# Designing a nanobody against a gammaproteobacterial conserved domain protein

Target, a conserved domain protein from Gammaproteobacteria: MIQLYQPGSATNRPRVDMPTEKLKSLLQELKSELRDAKNADEETRDLMLSLDTQLQAVLNTSSPIDPTIEDTLTELESRFAVDHPIAERCVREILDALNKMGI

Starting nanobody, numbered sequentially along the chain: EVQLVESGGGVVQPGGSLRLSCAASGSISNIDGMAWYRQAPGKQRELVALISSSGFIYSADSVKGRFTISRVNAKDTVYLQMNSLRPEDTALYYCYMLTIRRRPFVRYWGQGTLVTVSS

This is the structural model for those sequences.
């Protein structure tokens, strides 16, 4: 079914750099969720600091990509699963975006 | 062995200001995050503020608007500007740095610098 679209909007979307732009947006949304969350534990905060560095390497093609980025995201997903459903979704979408980039 | 060295603690009256600084005693490659923690007598250690490698900052609600974490051009150096100090800010303040260079993560802690806020 190729006709499911919003009239006059979807076909003009810039496609170039879509995974990179989505990744930036998801990272900002995830940081915002942590800023609003009370008292994330110390390990969760450390994983987020690590993720921020790891994702900056993906966003900056001149830096080596840390091979443990998926492990970091998987651990964060597990920690968010109970009390932070928006953050959990952001982590899942980041994983999906990285997969589409071949990472 | 690399150690973090804090400075800038002291005794100050309520409403006063202090600036804490922290530097590594040696070279640490690829520091991903820097933070300040504090521990008041009889309480658990708590995060005061953190700053990521990309400049993302989180501060505890109790210090928002009064404390500002920053890092400057010098490698491995972090600051905490503390304004409008209150007696409840009295604590031992610890510098913290995190690197992801290896797994498990390498975490560095300072020995602490004492901040006392009293009349």
């Amino acid at each position: 079914m190729i006709q499911l679209y919003q009239p006059g909007s979807a076909t003009n979307r810039p496609r170039v750099d879509m995974p990179t732009e989505k990744l930036k947006s998801l990272l900002q949304e995830l940081k915002s969720e942590l800023r609003d969350a009370k008292n994330a534990d110390e390990e969760t905060r450390d994983l987020m600091l690590s993720l921020d560095t790891q994702l900056q390497a993906v966003l900056n093609t001149s830096s080596p990509i840390d091979p443990t980025i998926e492990d970091t995201l998987t651990e964060l997903e597990s920690r968010f699963a109970v009390d932070h459903p928006i953050a959990e979704r952001c982590v899942r979408e980041i994983l999906d975006a990285l997969n589409k980039m071949g990472i | 062995e690399v150690q973090l060295v804090e400075s800038g603690g002291g005794v100050v009256q309520p409403g006063g200001s202090l600036r804490l600084s922290c530097a590594a005693s040696g070279s640490i490659s690829n520091i991903d995050g820097m933070a300040w923690y504090r521990q008041a007598p009889g309480k658990q250690r708590e995060l005061v503020a953190l700053i990521s490698s990309s400049g993302f900052i989180y501060s505890a609600d109790s210090v928002k608007g009064r404390f500002t974490i920053s890092r400057v051009n010098a490698k491995d150096t972090v600051y905490l500007q503390m304004n409008s100090l209150r007696p409840e800010d009295t604590a031992l303040y610890y510098c913290y740095m995190l690197t992801i260079r290896r797994r498990p993560f390498v975490r560095y802690w300072g020995q602490g610098t004492l901040v006392t806020v009293s009349s």

All structures and outcomes here were computed, not measured, with each sequence change judged by the predicted quality of the interface.

## Round 1: I100K and R107K

With I100K and R107K in CDR3, the nanobody ranked better and became the reference. I100 had rested against target S50, T53 and Q54, whereas K100 found no lasting partner. K107 preserved arginine's salt bridges to target E43 and D46. Framework Y37 traded contact with target E42 for a hydrogen bond to target R45. Neither replacement could be credited alone.

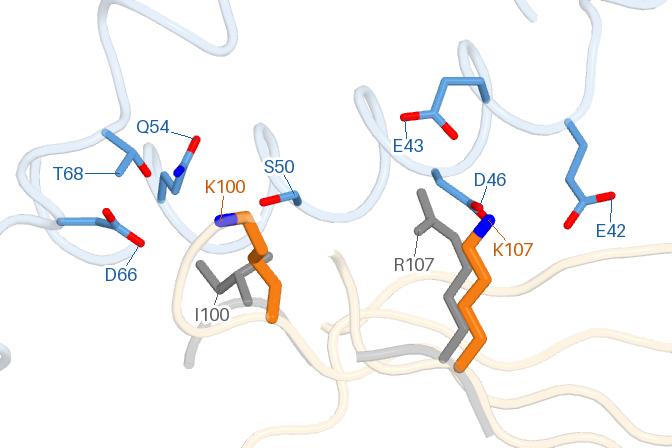
I100K and R107K near target E43, D46, S50 and Q54, with old side chains gray, new ones orange and target residues blue. Throughout, dashed lines are the polar contacts of just the one model drawn; the text counts only contacts that most of the models share.

## Round 2: Y96F

Y96F in CDR3 came out far behind in the prediction. Y96 had leaned on target D46 and hydrogen-bonded to it, and the variant could not be placed reliably. Since phenylalanine lacks only the hydroxyl, that bond was probably important.

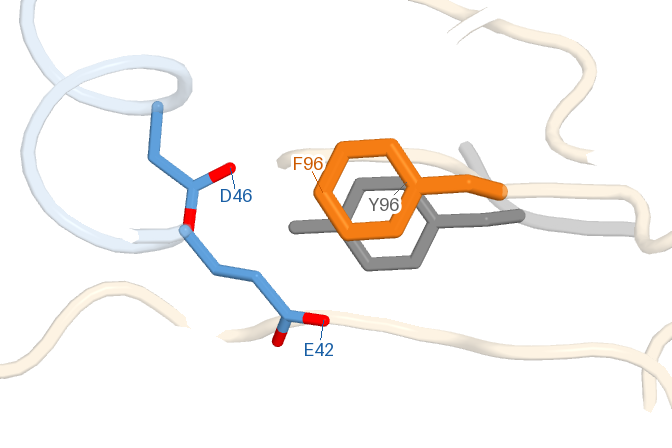
Y96F beside target E42 and D46.

## Round 3: I51F

The CDR2 replacement I51F was far inferior by the score. I51 had only grazed target L49, so lost contacts did not explain why the binding geometry became uncertain. The larger ring may have disturbed the nanobody's own packing.

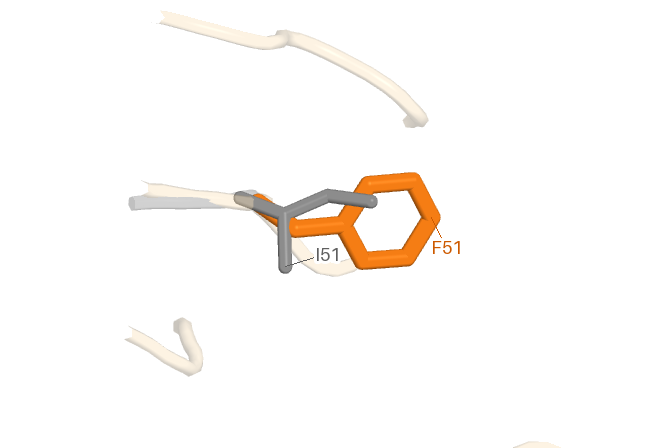
I51F, with no target residue near enough to be drawn.

## Round 4: L50F

L50F, also in CDR2, made binding much less likely, by the model. Leucine had lain against target R45, and phenylalanine yielded no dependable complex. The space there may not have accommodated a broad, rigid ring.

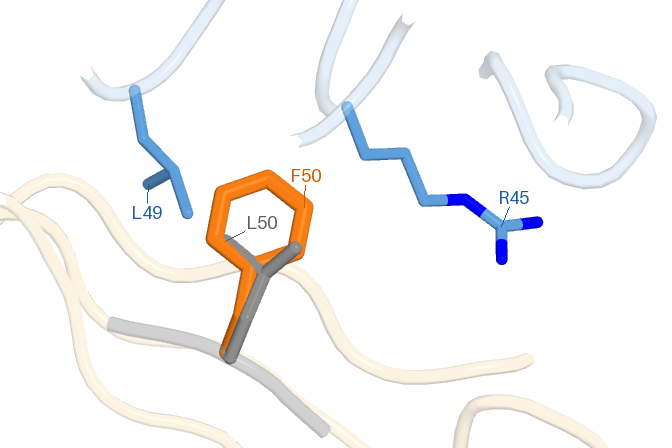
L50F beside target R45 and L49.

## Round 5: R103Y

R103Y in CDR3 ranked far worse. The model could not settle on a placement, although R103 had held no persistent contact in the reference. The contacts offered no explanation.

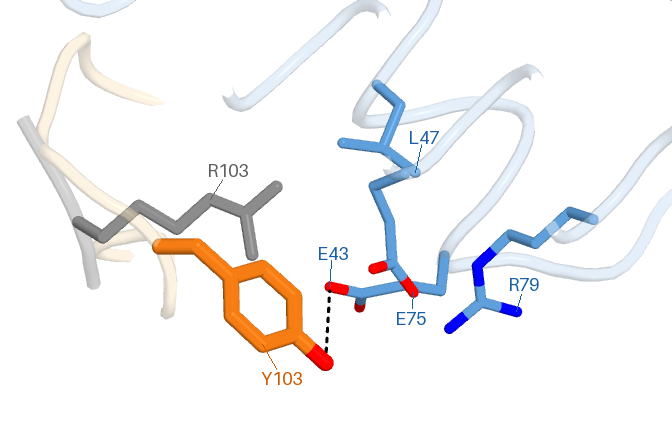
R103Y with target E43, L47, E75 and R79.

## Round 6: L98F

L98F was expected to hurt greatly. In CDR3, L98 had nestled against target D46 and L49, but the variant had no trustworthy docking. As at binder position 50, a ring may have crowded a site suited to leucine.

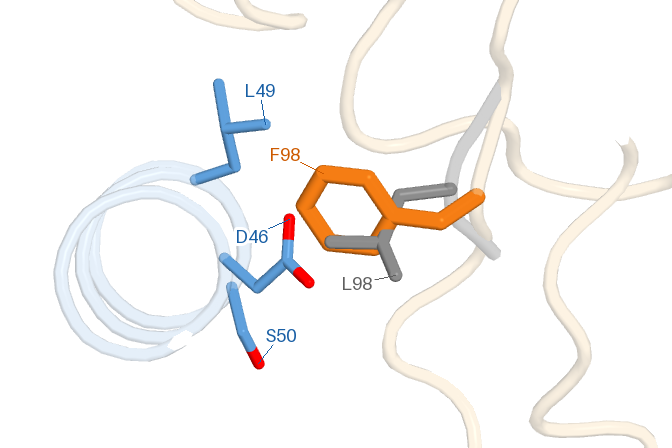
L98F laid onto the earlier design's pose, near target D46, L49 and S50.

## Round 7: F56Y and K107M

Together, F56Y in CDR2 and K107M in CDR3 fell far behind in the prediction, leaving the placement unresolved. F56 had lain along target K31 and R35, while K107 had paired with target E43 and D46. Uncharged methionine cannot form those salt bridges, a plausible cause, but tyrosine's added hydroxyl could also have contributed.

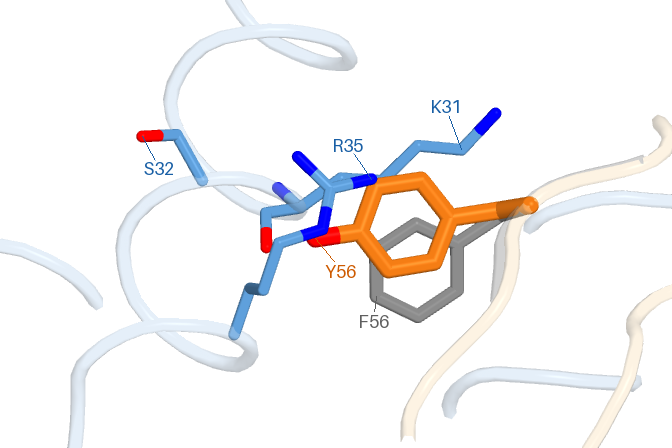
F56Y laid onto the earlier design's pose, near target K31, S32 and R35.

## Round 8: F56P

F56P ranked worse. Proline lost the ring's contacts with target K31 and R35, although binder I57 now reached K31 and binder L50 met target L49. These gains apparently could not replace a large side chain, and proline may also have constrained the loop.

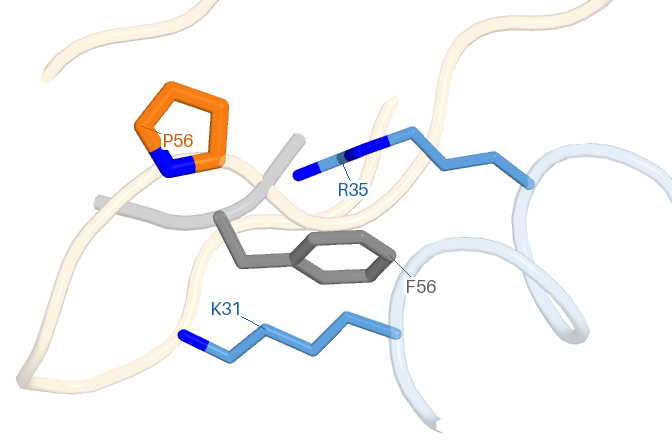
F56P beside target K31 and R35.

## Round 9: S53K

S53K in CDR2 was inferior by the score. Serine's hydrogen bond to target T53 gave way to faint contact with target D52 and T53. Binder D32 also left target L49, and binder Y37 lost its bond to target R45. The long, charged side chain may have unsettled the wider interface.

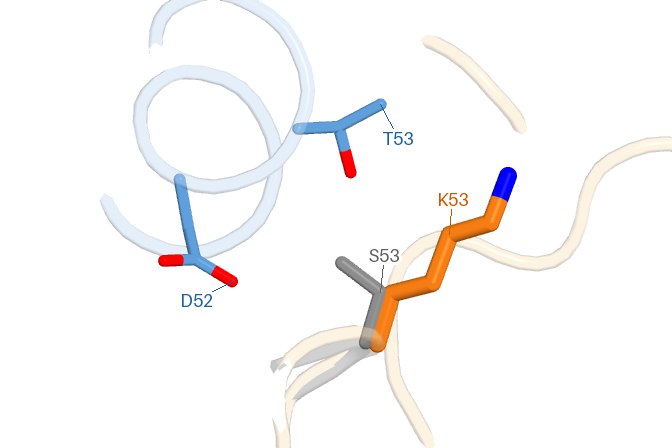
S53K beside target D52 and T53.

## Round 10: F56W

F56W came out far ahead in the prediction and became the reference, retaining K100 and K107. Where phenylalanine had met target K31 and R35, tryptophan kept K31 and reached L34, M48 and L49. Binder Y58 also gained contact with target L34 and R45. Covering this hydrophobic patch with a larger ring system probably outweighed the hydrogen bonds lost from binder S54 to target K31 and from the binder I57 backbone to target R35.

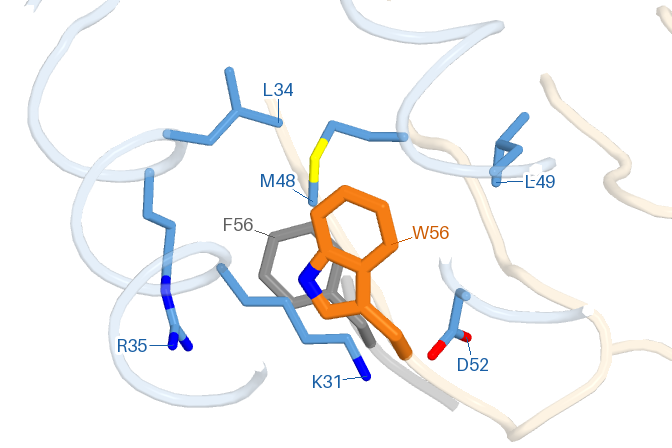
F56W among target K31, L34, R35, M48, L49 and D52.

## Round 11: D32Q

D32Q in CDR1 ranked about the same and was not kept. Aspartate had hydrogen-bonded to target S50 and T53. Glutamine retained the S50 bond and engaged T53 through a backbone hydrogen bond, suggesting that these hydroxyl-bearing residues needed a polar partner more than a charged one.

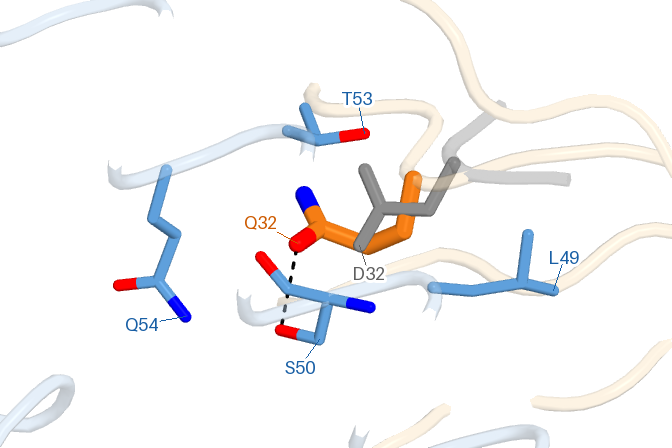
D32Q near target L49, S50, T53 and Q54.

## Round 12: L50R

L50R left the nanobody less likely to bind, by the model. Leucine had touched target R45 and L49, but arginine kept only L49. Binder Y37 lost its bond to target R45, and W56 slipped off target L34 and L49. A positive charge beside the target's arginine was plausibly unfavorable. Like round 4, this pointed to a preference for a compact aliphatic residue.

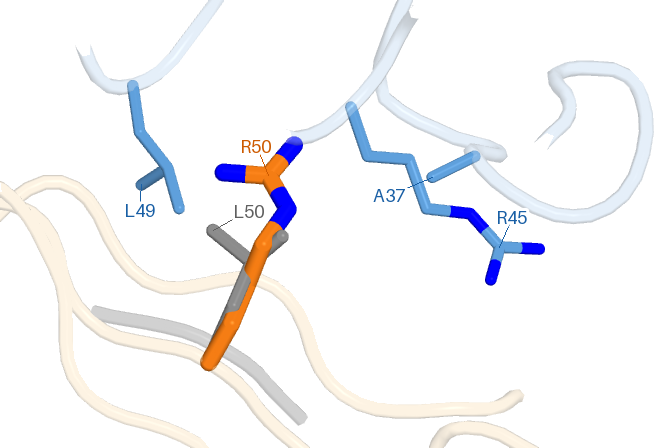
L50R near target A37, R45 and L49.

## Round 13: S52G and R101K

Combining S52G in CDR2 with R101K in CDR3 was expected to hurt. Glycine gave up serine's hydrogen bond to target D52, and K101 did not maintain arginine's salt bridge to target E75. Binder K100 and R103 picked up target D66 and E75 respectively, while binder R45 and K107 lost bridges to target E42 and E43. Either replacement could have been responsible.

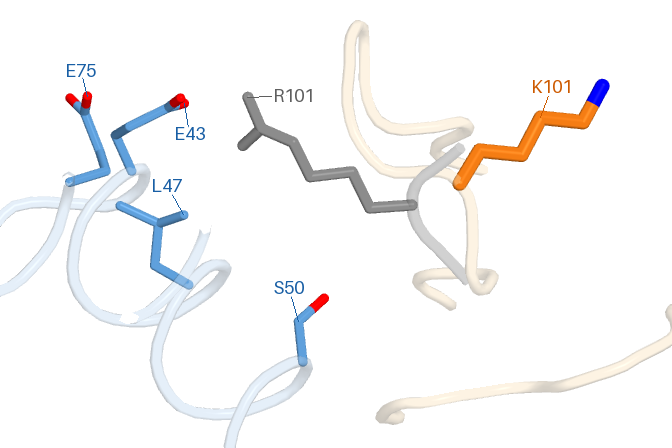
R101K with target E43, L47, S50 and E75.

## Round 14: W56K and K107R

The pair W56K and K107R was far inferior by the score, with no credible arrangement of the complex. W56 had covered target K31, L34, M48 and L49, and K107 had bridged to target E42, E43 and D46. Since R107 had formed salt bridges in the starting design, losing tryptophan was the likelier cause, though it was not tested alone.

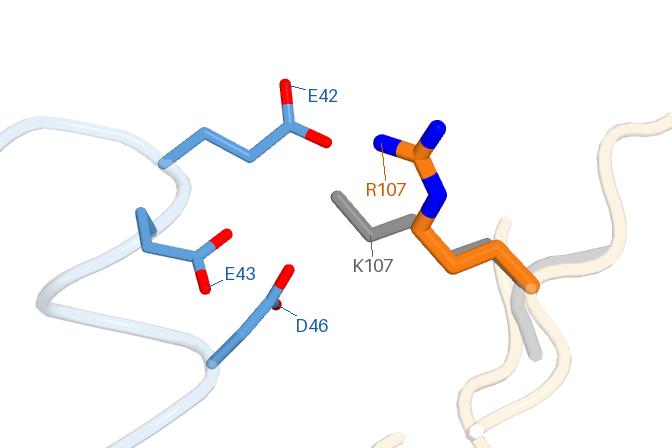
K107R laid onto the earlier design's pose, near target E42, E43 and D46.

## Round 15: R101F

R101F finished level in the prediction, so the reference stood. The salt bridge to target E75 disappeared, and the ring settled against target L47, S50 and T68. New packing seemingly compensated for the lost charge pair.

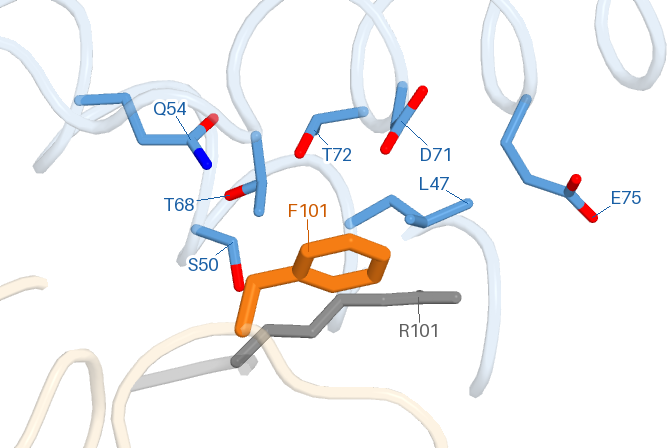
R101F near target L47, S50, T68 and E75.

## Round 16: S53L

S53L left the predicted likelihood of binding essentially unchanged and was set aside. Leucine only brushed target T53, to which serine had hydrogen-bonded. That bond therefore looked dispensable, at least with W56 present, and its loss alone probably did not explain round 9.

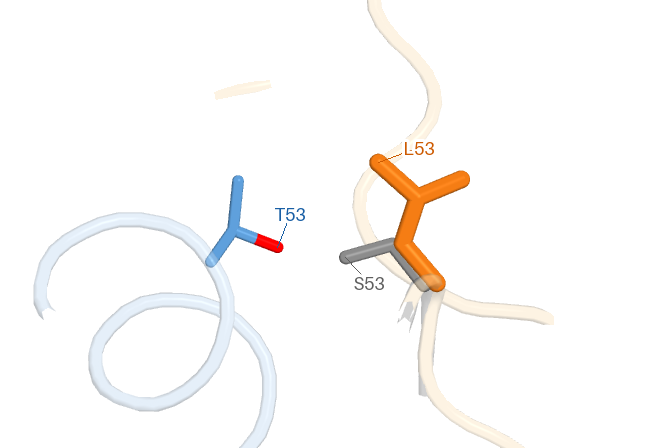
S53L beside target T53.

## Round 17: Y96L and K100V

With Y96L and K100V, the design ranked far worse, and the nanobody shifted on the target. L96 lost tyrosine's hold on target D46. V100 met target L49 and S50, whereas lysine had only skimmed target D66. Binder D32 lost its bond to target T53, and binder R45 its bridge to target E42. Removing tyrosine's hydroxyl fitted round 2 as an explanation, although valine's part remained unknown.

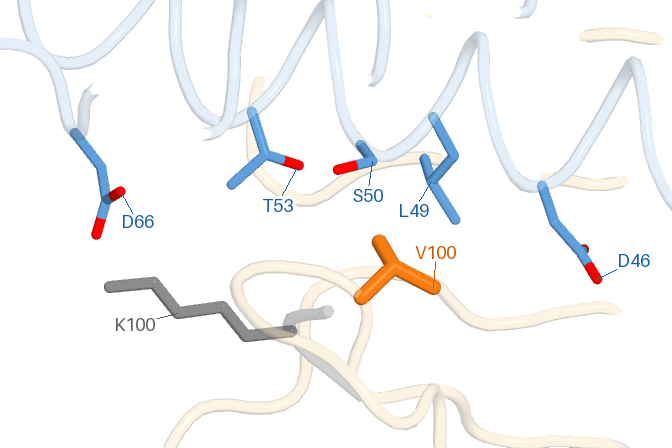
K100V near target D46, L49, S50, T53 and D66.

## Round 18: Y58L

Y58L in CDR2 was superior by the score and became the reference. Leucine retained tyrosine's contacts with target R35 and R45 but released L34, while binder R103 gained a salt bridge to target E75. A smaller side chain may have fitted better near W56, though the contacts did not establish why.

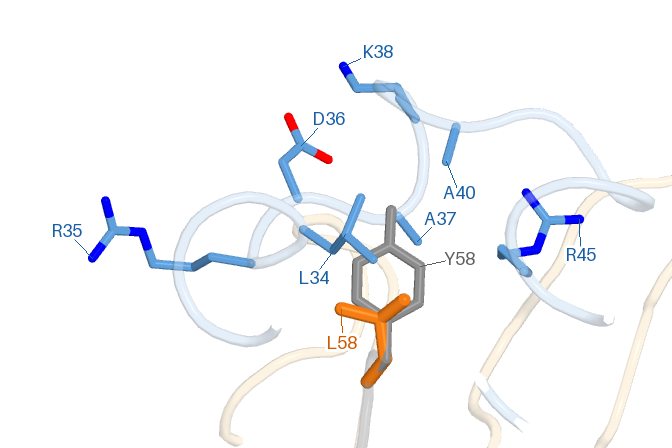
Y58L near target L34, R35 and R45.

## Round 19: S59R and R103H

S59R in CDR2 and R103H in CDR3 made no appreciable difference to the ranking and were not adopted. Neither residue at position 59 engaged the target consistently. H103 lost arginine's bridge to target E75 and lightly touched target T68 and D71. That bridge seemed optional, unless S59R offset its loss.

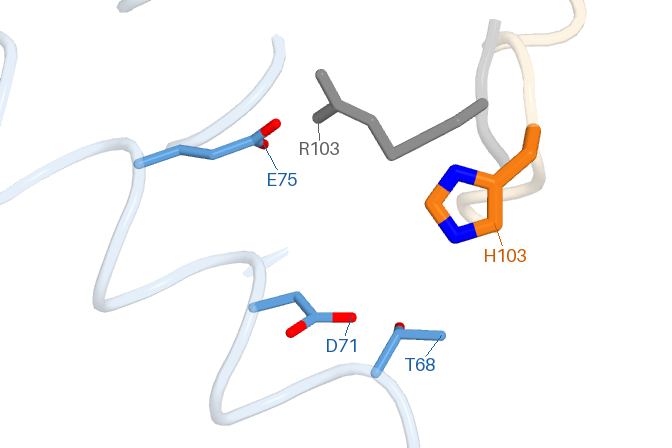
R103H near target T68, D71 and E75.

## What the target wants from a binder

The best design came from round 18 and carried F56W, Y58L, I100K and R107K. It ranked far better than the start, with a confidently predicted interface.

Final sequence: EVQLVESGGGVVQPGGSLRLSCAASGSISNIDGMAWYRQAPGKQRELVALISSSGWILSADSVKGRFTISRVNAKDTVYLQMNSLRPEDTALYYCYMLTKRRRPFVKYWGQGTLVTVSS

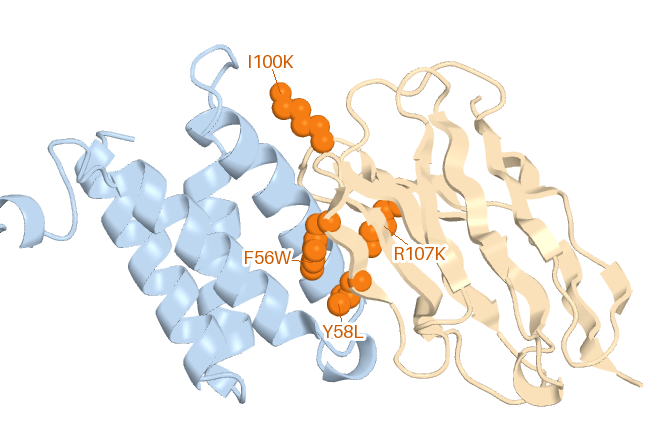
The final complex, with the target pale blue, the binder pale orange and side chains that differ from the start as orange spheres.

The predictions favored a large aromatic residue at binder position 56, with tryptophan covering target K31, L34, M48 and L49. They preferred leucine at binder positions 50, 58 and 98, along target R35, R45, D46 and L49.

The target's acidic E42 and D46 were served by binder R45, K107 and the hydroxyl of Y96. Tyrosine at 96 was especially favored, while the case for a positive charge at 107 rested on contacts and paired replacements. Binder S52 and S54 supplied hydrogen bonds to target D52, and aspartate or glutamine at 32 suited target S50 and T53.

Binder positions 53, 101 and 103 tolerated some changes, but the predictions disfavored lysine at 53 and tyrosine at 103. They also argued against phenylalanine at 50, 51, 96 or 98, arginine at 50 and proline at 56. Added aromatic bulk was expected to help only at position 56, where it reached more of the target's hydrophobic surface.